The target is large ribosomal subunit protein bL17 from the Parcubacteria group.

Target sequence: MRKLKKGKKFSRKRDQRRALLRNLSVELFSHGRIKTTEAKAKELRRFAEKFITTAKKGDLASRRRLLKFLPKKTVQKLFQEIAPRYAERKGGYTRIIKLEPRRSDSSKMALIELIK

Starting minibinder sequence: MSDEDKAFALGDELSKVFGDLADIVIAYPEDPDKKYFIVAVAGGEVERFSEFEEFKEYVKKVIEEGRKANQ

Computed backbone of the complex, before any changes:
Amino acid sequence: MRKLKKGKKFSRKRDQRRALLRNLSVELFSHGRIKTTEAKAKELRRFAEKFITTAKKGDLASRRRLLKFLPKKTVQKLFQEIAPRYAERKGGYTRIIKLEPRRSDSSKMALIELIK
Amino acid sequence: MSDEDKAFALGDELSKVFGDLADIVIAYPEDPDKKYFIVAVAGGEVERFSEFEEFKEYVKKVIEEGRKANQ
């Protein structure tokens, strides 16, 4: 089984967390808004904004770097749509909006979105 | 309890079995006519569900398979 198997993947917690945040960045770039825990949104913000900053450079080296981490479709969207949106902005490409704690366990929830 | 809240509760069940290696988020398409997606992220894999019941069945399957792998 290739998903959630017992074994080596569980022993590489840091690599798995980076893969998690990378995949969440893909979802944020694809849809513009996601709901998650506040802690995760803060981690995701740092990860996602670094990708945007790299895409803003606009050169071939930056595109090749992003393709090492992100799917081709996502990299295309970053270069063609997302990075141009923030050409005049030196950071703060996302916004975190705190939400009511969820009823099940009172976890702090947040919405993270790309600034329009 | 909304389907989104139920989805996060099921995500907590995943986390009890798999720890920090599994998580879920709710993604919102920009098109206002489109539903949200429940996105399950685990071990480098991503699954997206537009219906809560599909996500619920996925969680049951993954947890059952994970417990068998631990036997």

All structures and effects described here are predictions, and none rests on a binding measurement.

## Mutant 1

As for R to Y at position 48, in the binder's third strand, the design is predicted to end up binding better. R48 forms a salt bridge with target E27, whereas Y48 packs against that glutamate and hydrogen-bonds to it. The binder also shifts, bringing its D20 and L21 against target R17, so the gain may not be purely local. The edit is kept.

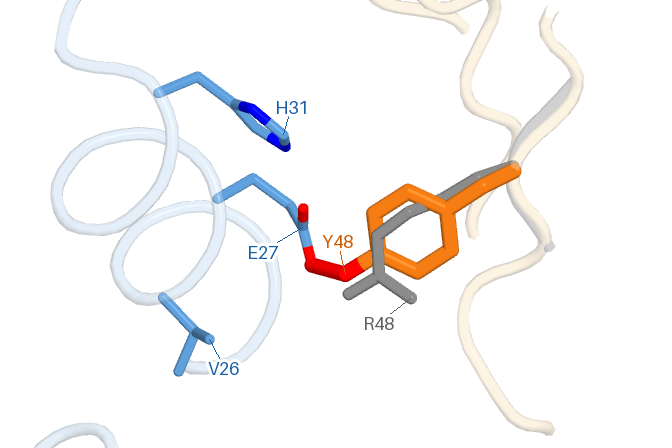
R to Y at position 48 is shown with target V26, E27 and H31, with the old side chain gray, the new one orange and target residues blue. Only one of the repeated predictions is pictured each time, with dashes for its possible hydrogen bonds; some don't hold up in repeat predictions, and the text doesn't count them.

## Mutant 2

After A to L at position 27, E to I at 30, A to P at 42 and G to F at 44, predicted affinity is far lower. No reliable complex emerges. Binder A27 normally lies against target H31, and binder A42 against target Q16. Larger or more rigid residues may fit poorly there, but no single edit can be blamed.

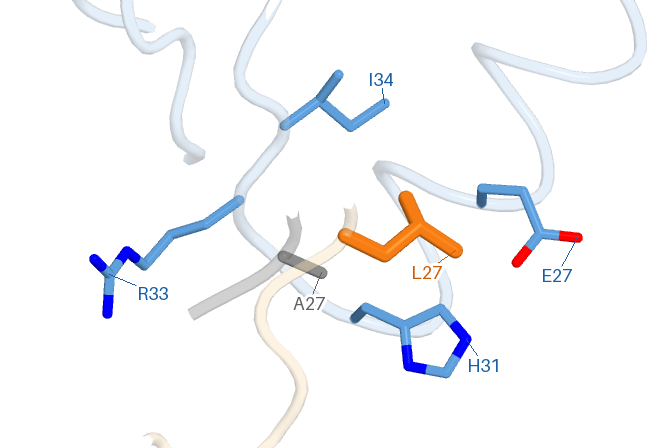
A to L at position 27 is shown with target E27, H31, R33 and I34.

## Mutant 3

With L to I at position 21, the modelled interaction is essentially preserved. This binder loop residue still packs against target Q16 but leaves R17, a contact that appears dispensable. The edit is not kept.

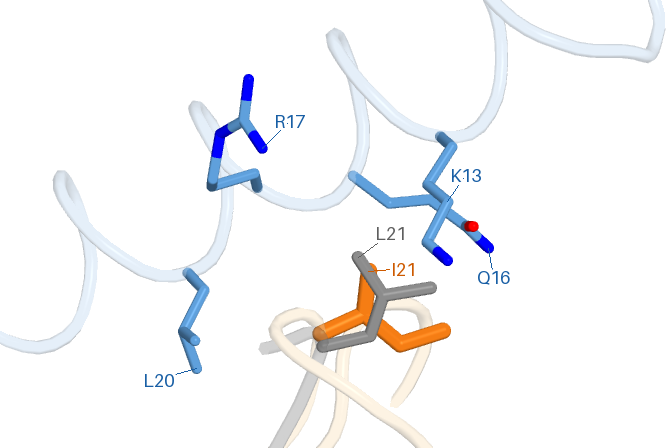
L to I at position 21 is shown with target K13, Q16, R17 and L20.

## Mutant 4

What L to I at position 21, D to A at 23 and I to V at 24 do to predicted binding is strengthen it greatly. In the binder's first strand, D23 forms salt bridges with target R17 and K40 but also lies against target L20 and L24. A23 retains only the L20 contact, and binder V24 gains a backbone hydrogen bond to target T36.

Burying a carboxylate against leucines costs hydration, so alanine may suit this patch despite the lost salt bridges. Since the edit at 21 is neutral alone, the gain probably involves 23, 24 or both. All three edits are carried forward.

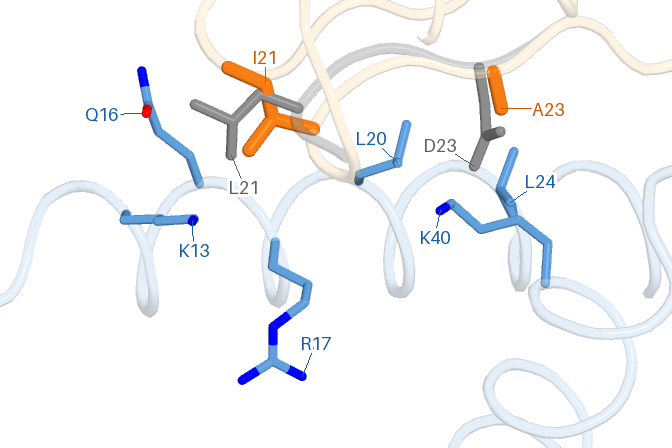
D to A at position 23 and L to I at 21 are shown with target K13, Q16, R17, L20, L24 and K40.

## Mutant 5

The substitutions A to L at position 9, V to I at 25 and I to V at 26 are together roughly neutral for predicted affinity. Binder L9 reaches target R103, while binder I25 stays on target L24 and exchanges I34 for E27 and T36. Binder position 26 pairs with target K35 through the backbone, which valine does equally well. The best design so far is unchanged.

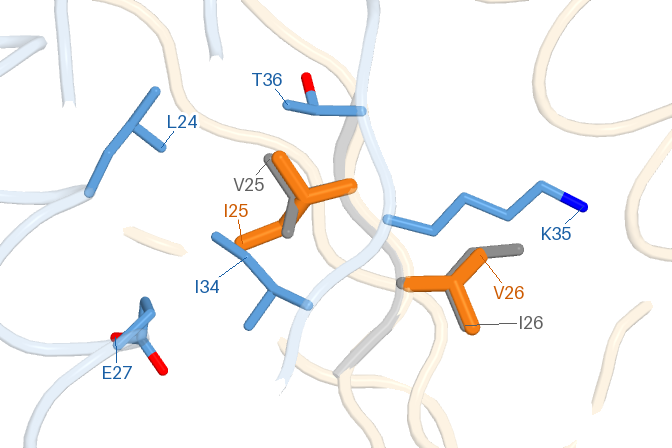
V to I at position 25 and I to V at 26 are shown with target L24, E27, I34, K35 and T36.

## Mutant 6

The mutant with F to L at position 8, D to E at 12, V to A at 24 and A to G at 27 is expected to bind far more weakly than the best design so far. The binder shifts, and its helix positions 8 and 12 both lose target R102. Binder A24 loses the hydrogen bond to target T36, and binder G27 trades packing on target H31 for a backbone bond to R33. Alanine and especially glycine are poor strand formers, which may contribute.

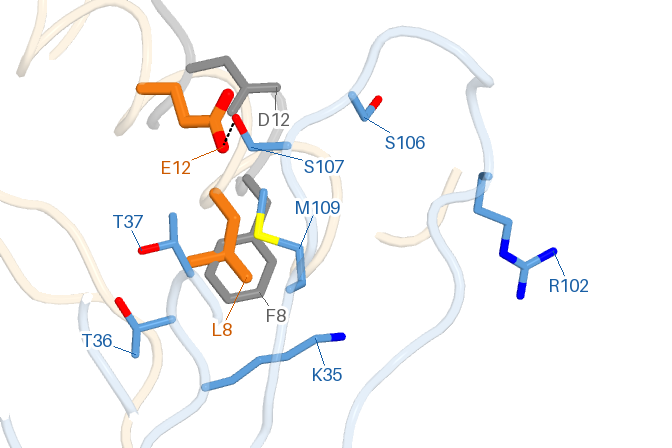
F to L at position 8 and D to E at 12 are shown with target K35, T36, T37, R102, S106, S107 and M109.

## Mutant 7

As for A to L at position 9, D to N at 12, A to V at 27 and E to D at 30, the binder ends up binding worse in the prediction. Binder L9 reaches target D105, and binder V27 adds packing on target I34. However, uncharged N12 gives up the salt bridge to target R102 and hydrogen-bonds to D105, while binder V24 loses its bond to target T36. These losses may outweigh the added packing.

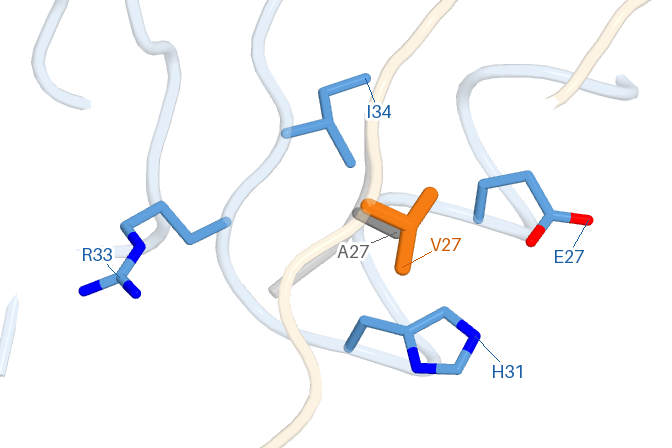
A to V at position 27 is shown with target E27, H31, R33 and I34.

## Mutant 8

After E to P at position 4, D to R at 5 and A to P at 42, computed affinity is much lower. The binder has no dependable placement. The edits remove the salt bridge from binder E4 to target K35 and put a positive charge where binder D5 meets target R102. Repulsion is plausible, although either proline could also distort the backbone.

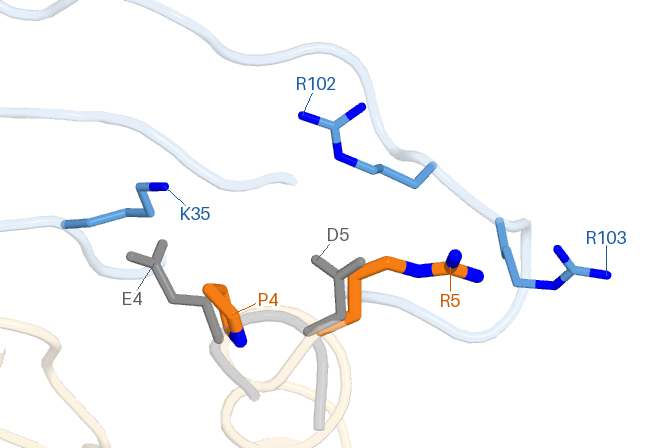
D to R at position 5 and E to P at 4 are shown with target K35, R102 and R103.

## Mutant 9

In the mutant with F to Q at position 8, D to Q at 20 and Y to D at 28, the predicted interaction is severely weakened. No convincing complex forms. The edits remove the binder's F8 ring from target K35, T36, R102 and M109, its Y28 ring from target R33, I34, K35 and L111, and its D20 salt bridge to target R17. Polar replacements probably cannot cover the same nonpolar surface, though the three effects are inseparable.

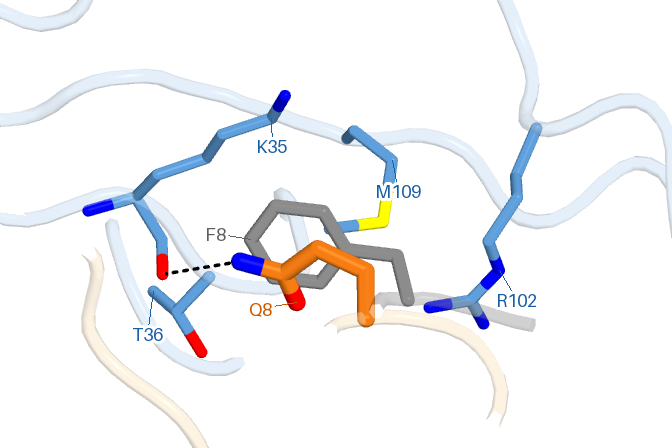
F to Q at position 8 is shown with target K35, T36, R102 and M109.

## Mutant 10

What D to Q at position 20, P to L at 29, A to E at 42 and V to E at 46 do to predicted binding is weaken it sharply. The binder's placement is again uncertain. Its position 20 can no longer form a salt bridge with target R17, and charges replace the small nonpolar loop residues resting on target Q16 and N23. Either change could be costly.

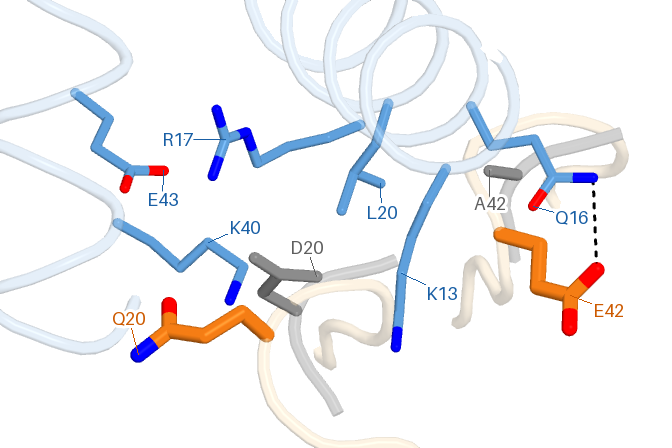
D to Q at position 20 and A to E at 42 are shown with target K13, Q16, R17, L20, K40 and E43.

## Mutant 11

The substitutions D to N at position 12, I to H at 26 and E to V at 30 greatly reduce predicted affinity. Binder N12 hydrogen-bonds to target D105 and S107 but loses R102, as does binder F8. Binder H26 keeps the backbone pairing with target K35, and binder position 30 makes no lasting contact. Since binder D5 takes up a salt bridge with target R102, the contacts only partly explain so large a drop.

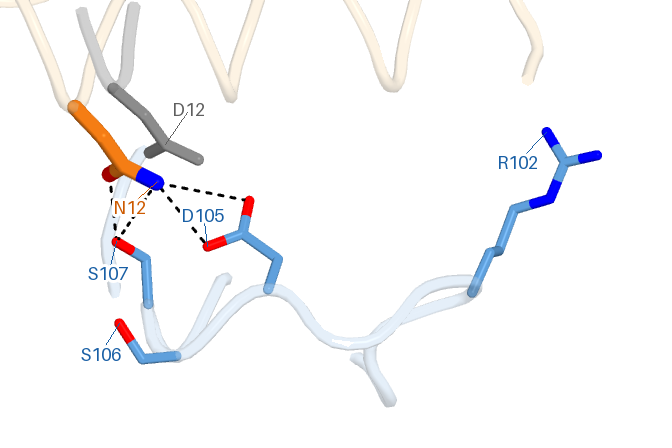
D to N at position 12 is shown with target R102, D105, S106 and S107.

## Mutant 12

The mutant with A to E at position 9, A to D at 23 and V to P at 46 is predicted to bind more weakly than the best design so far. Binder E9 gains salt bridges to target R102 and R103, and binder P46 stays on target N23. However, D23 returns a charge beside target L20, while binder V24 and V25 lose target T36 and L24, respectively. This fits a preference for alanine at 23 without proving it.

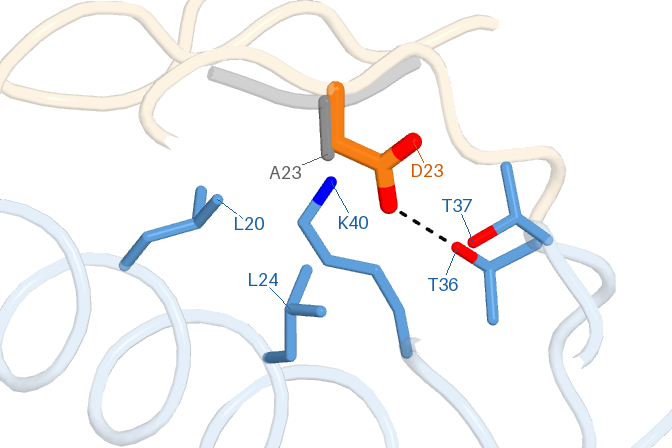
A to D at position 23 is shown with target L20, L24, T36, T37 and K40.

## Mutant 13

As for A to L at position 9, V to I at 25, G to P at 43 and Y to E at 48, the binder is predicted to end up binding better. Binder I25 adds target E27 to its packing on L24 and I34, while binder L9 and P43 only graze the target. Binder E48 hydrogen-bonds to target H31, despite lying near the like-charged E27.

Proline may stiffen the binder loop, whose A42 now reaches target L20. The edits at 9 and 25 gave no gain in mutant 5, which hints at 43 or 48 but isolates neither. All four edits are carried forward.

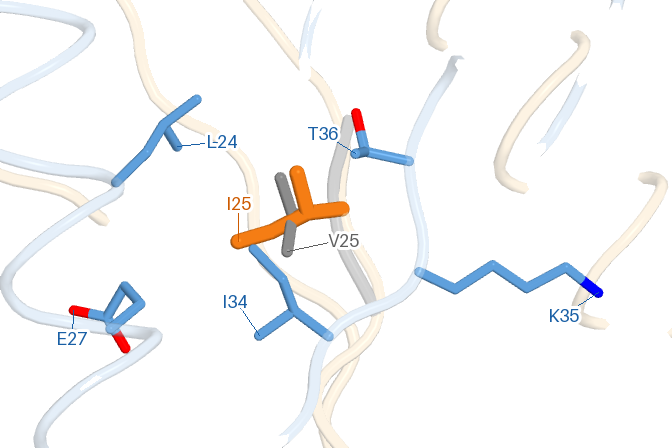
V to I at position 25 is shown with target L24, E27, I34, K35 and T36.

## Mutant 14

After D to E at position 12, P to S at 32, K to P at 35 and K to R at 61, predicted affinity is about the same. Binder positions 32, 35 and 61 make no persistent target contact. Binder E12 loses the salt bridge to target R102 but also leaves the like-charged D105, so the effects may cancel. The edits are not kept.

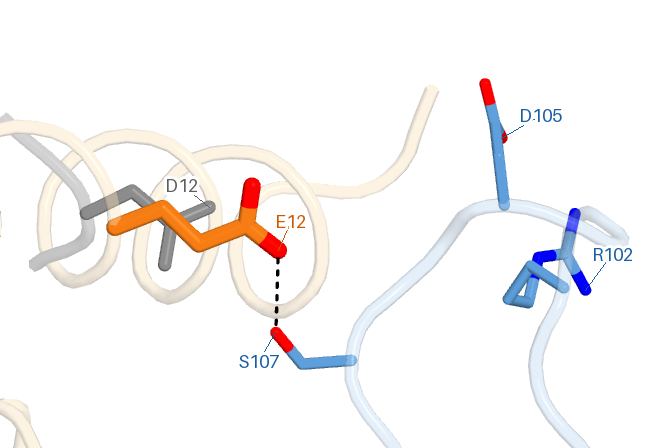
D to E at position 12 is shown with target R102, D105 and S107.

## Mutant 15

With E to P at position 4, F to T at 8 and A to S at 22, the modelled interaction is weakened. Binder P4 loses the salt bridge to target K35, although binder D5 takes it over. Binder T8 hydrogen-bonds to target R102 and retains M109 but leaves K35 and T36, while binder S22 remains peripheral. Reduced packing or a proline-disturbed helix could be responsible.

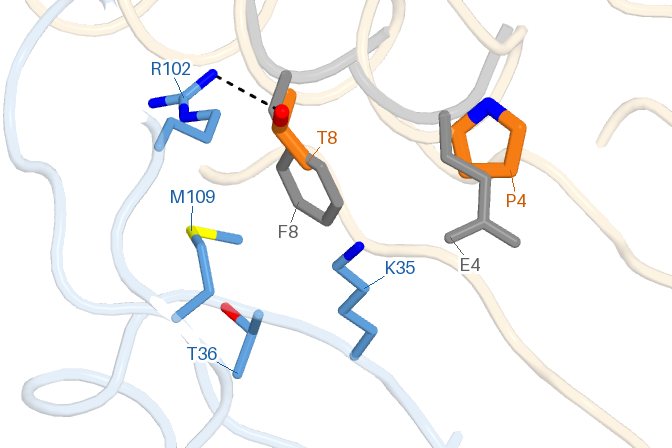
F to T at position 8 and E to P at 4 are shown with target K35, T36, R102 and M109.

## Mutant 16

What L to Q at position 9, I to Y at 26 and E to R at 30 do to computed binding is weaken it. Binder positions 9 and 30 have little target contact before or after, and binder Y26 still pairs with target K35. Elsewhere, binder Y28 loses its backbone bond to target R33, and binder E48 its bond to target H31. Looser strand pairing is a possible cause.

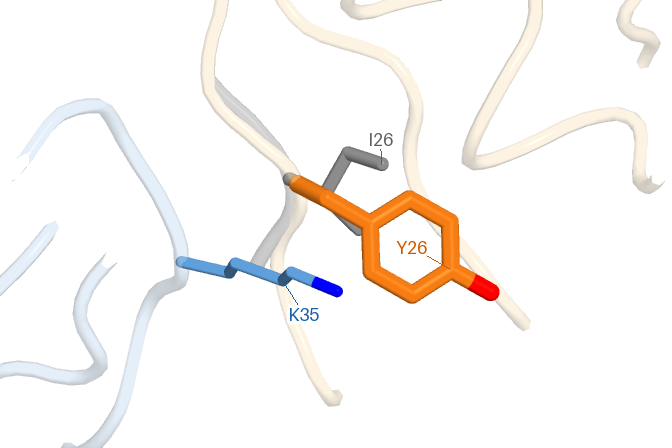
I to Y at position 26 is shown with target K35.

## Mutant 17

The F to V substitution at position 8 is roughly neutral for predicted affinity. Valine keeps only the contact with target M109, and the salt bridge to target R102 passes from binder D12 to D5. The aromatic ring therefore appears dispensable in this design, despite its broad contact. The edit is not kept.

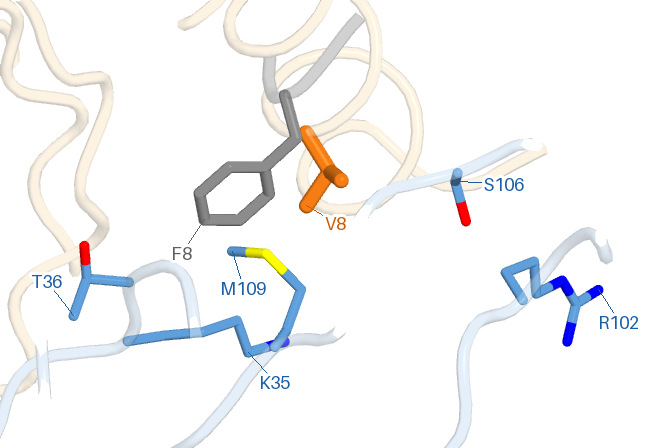
F to V at position 8 is shown with target K35, T36, R102, S106 and M109.

## Mutant 18

The mutant with F to V at position 8, D to N at 12 and A to R at 42 is expected to bind far more weakly than the best design so far. Binder N12 exchanges target R102 for a hydrogen bond to S107. Binder R42 leaves target Q16 and L20, and nearby binder G44 loses its backbone bond to target N23. Because V8 is tolerated alone, the loss probably involves 12, 42 or their combination with it.

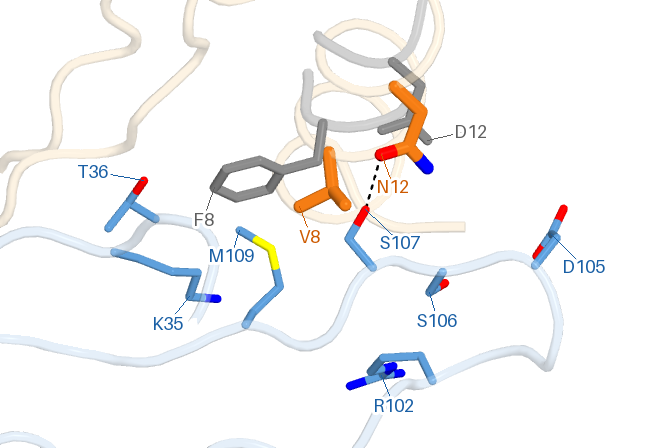
F to V at position 8 and D to N at 12 are shown with target K35, T36, R102, D105, S106, S107 and M109.

## Mutant 19

As for I to N at position 25, the binder ends up binding far worse in the prediction. Binder I25 packs on target L24, E27 and I34, whereas N25 hydrogen-bonds to E27 and T36. The binder shifts, and its A23 and A42 leave target L20. This single edit suggests that hydrogen bonds cannot replace nonpolar packing here.

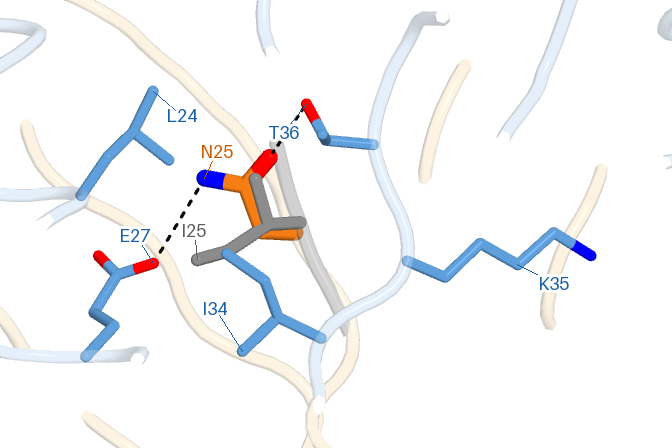
I to N at position 25 is shown with target L24, E27, I34, K35 and T36.

## What the target favors

The best design overall is mutant 13, with a confidently modelled interface and far stronger predicted binding than the starting design. It carries L9, I21, A23, V24, I25, P43 and E48 in place of the original residues.

Final sequence: MSDEDKAFLLGDELSKVFGDIAAVIIAYPEDPDKKYFIVAVAPGEVEEFSEFEEFKEYVKKVIEEGRKANQ

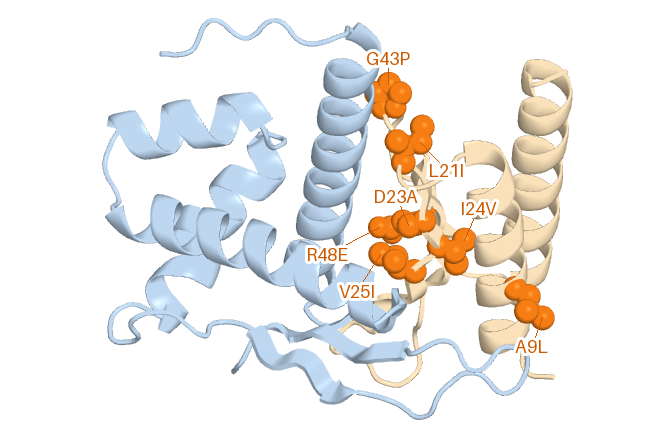
The final complex is shown with the target pale blue, the binder pale orange and the side chains that differ from the start as orange spheres.

The predictions favor a binder strand that pairs with target R33 and K35 through the backbones of positions 28 and 26, while presenting nonpolar side chains to target L20, L24 and I34. The clearest requirement is at binder position 25, where isoleucine or valine serves and asparagine is heavily penalized. Evidence from combined edits also favors alanine at 23 and 27, valine at 24, isoleucine or valine at 26, and retaining Y28 against target R33, K35 and L111.

Around this strand, the favored design keeps a small A42 against target Q16 and L20, and binder E4, D12 and D20 opposite target K35, R102 and R17. Binder position 8 accepts phenylalanine or valine against target M109. Position 48 does better with tyrosine than arginine, and glutamate also serves in the final combination.

The predictions argue against polar or charged residues on the target's leucine patch, even when they add hydrogen bonds or salt bridges. Replacing A27 or A42, putting proline at 4, or removing the charge at 12 or 20 also accompanies weaker predicted binding each time, although none of these edits is tested alone.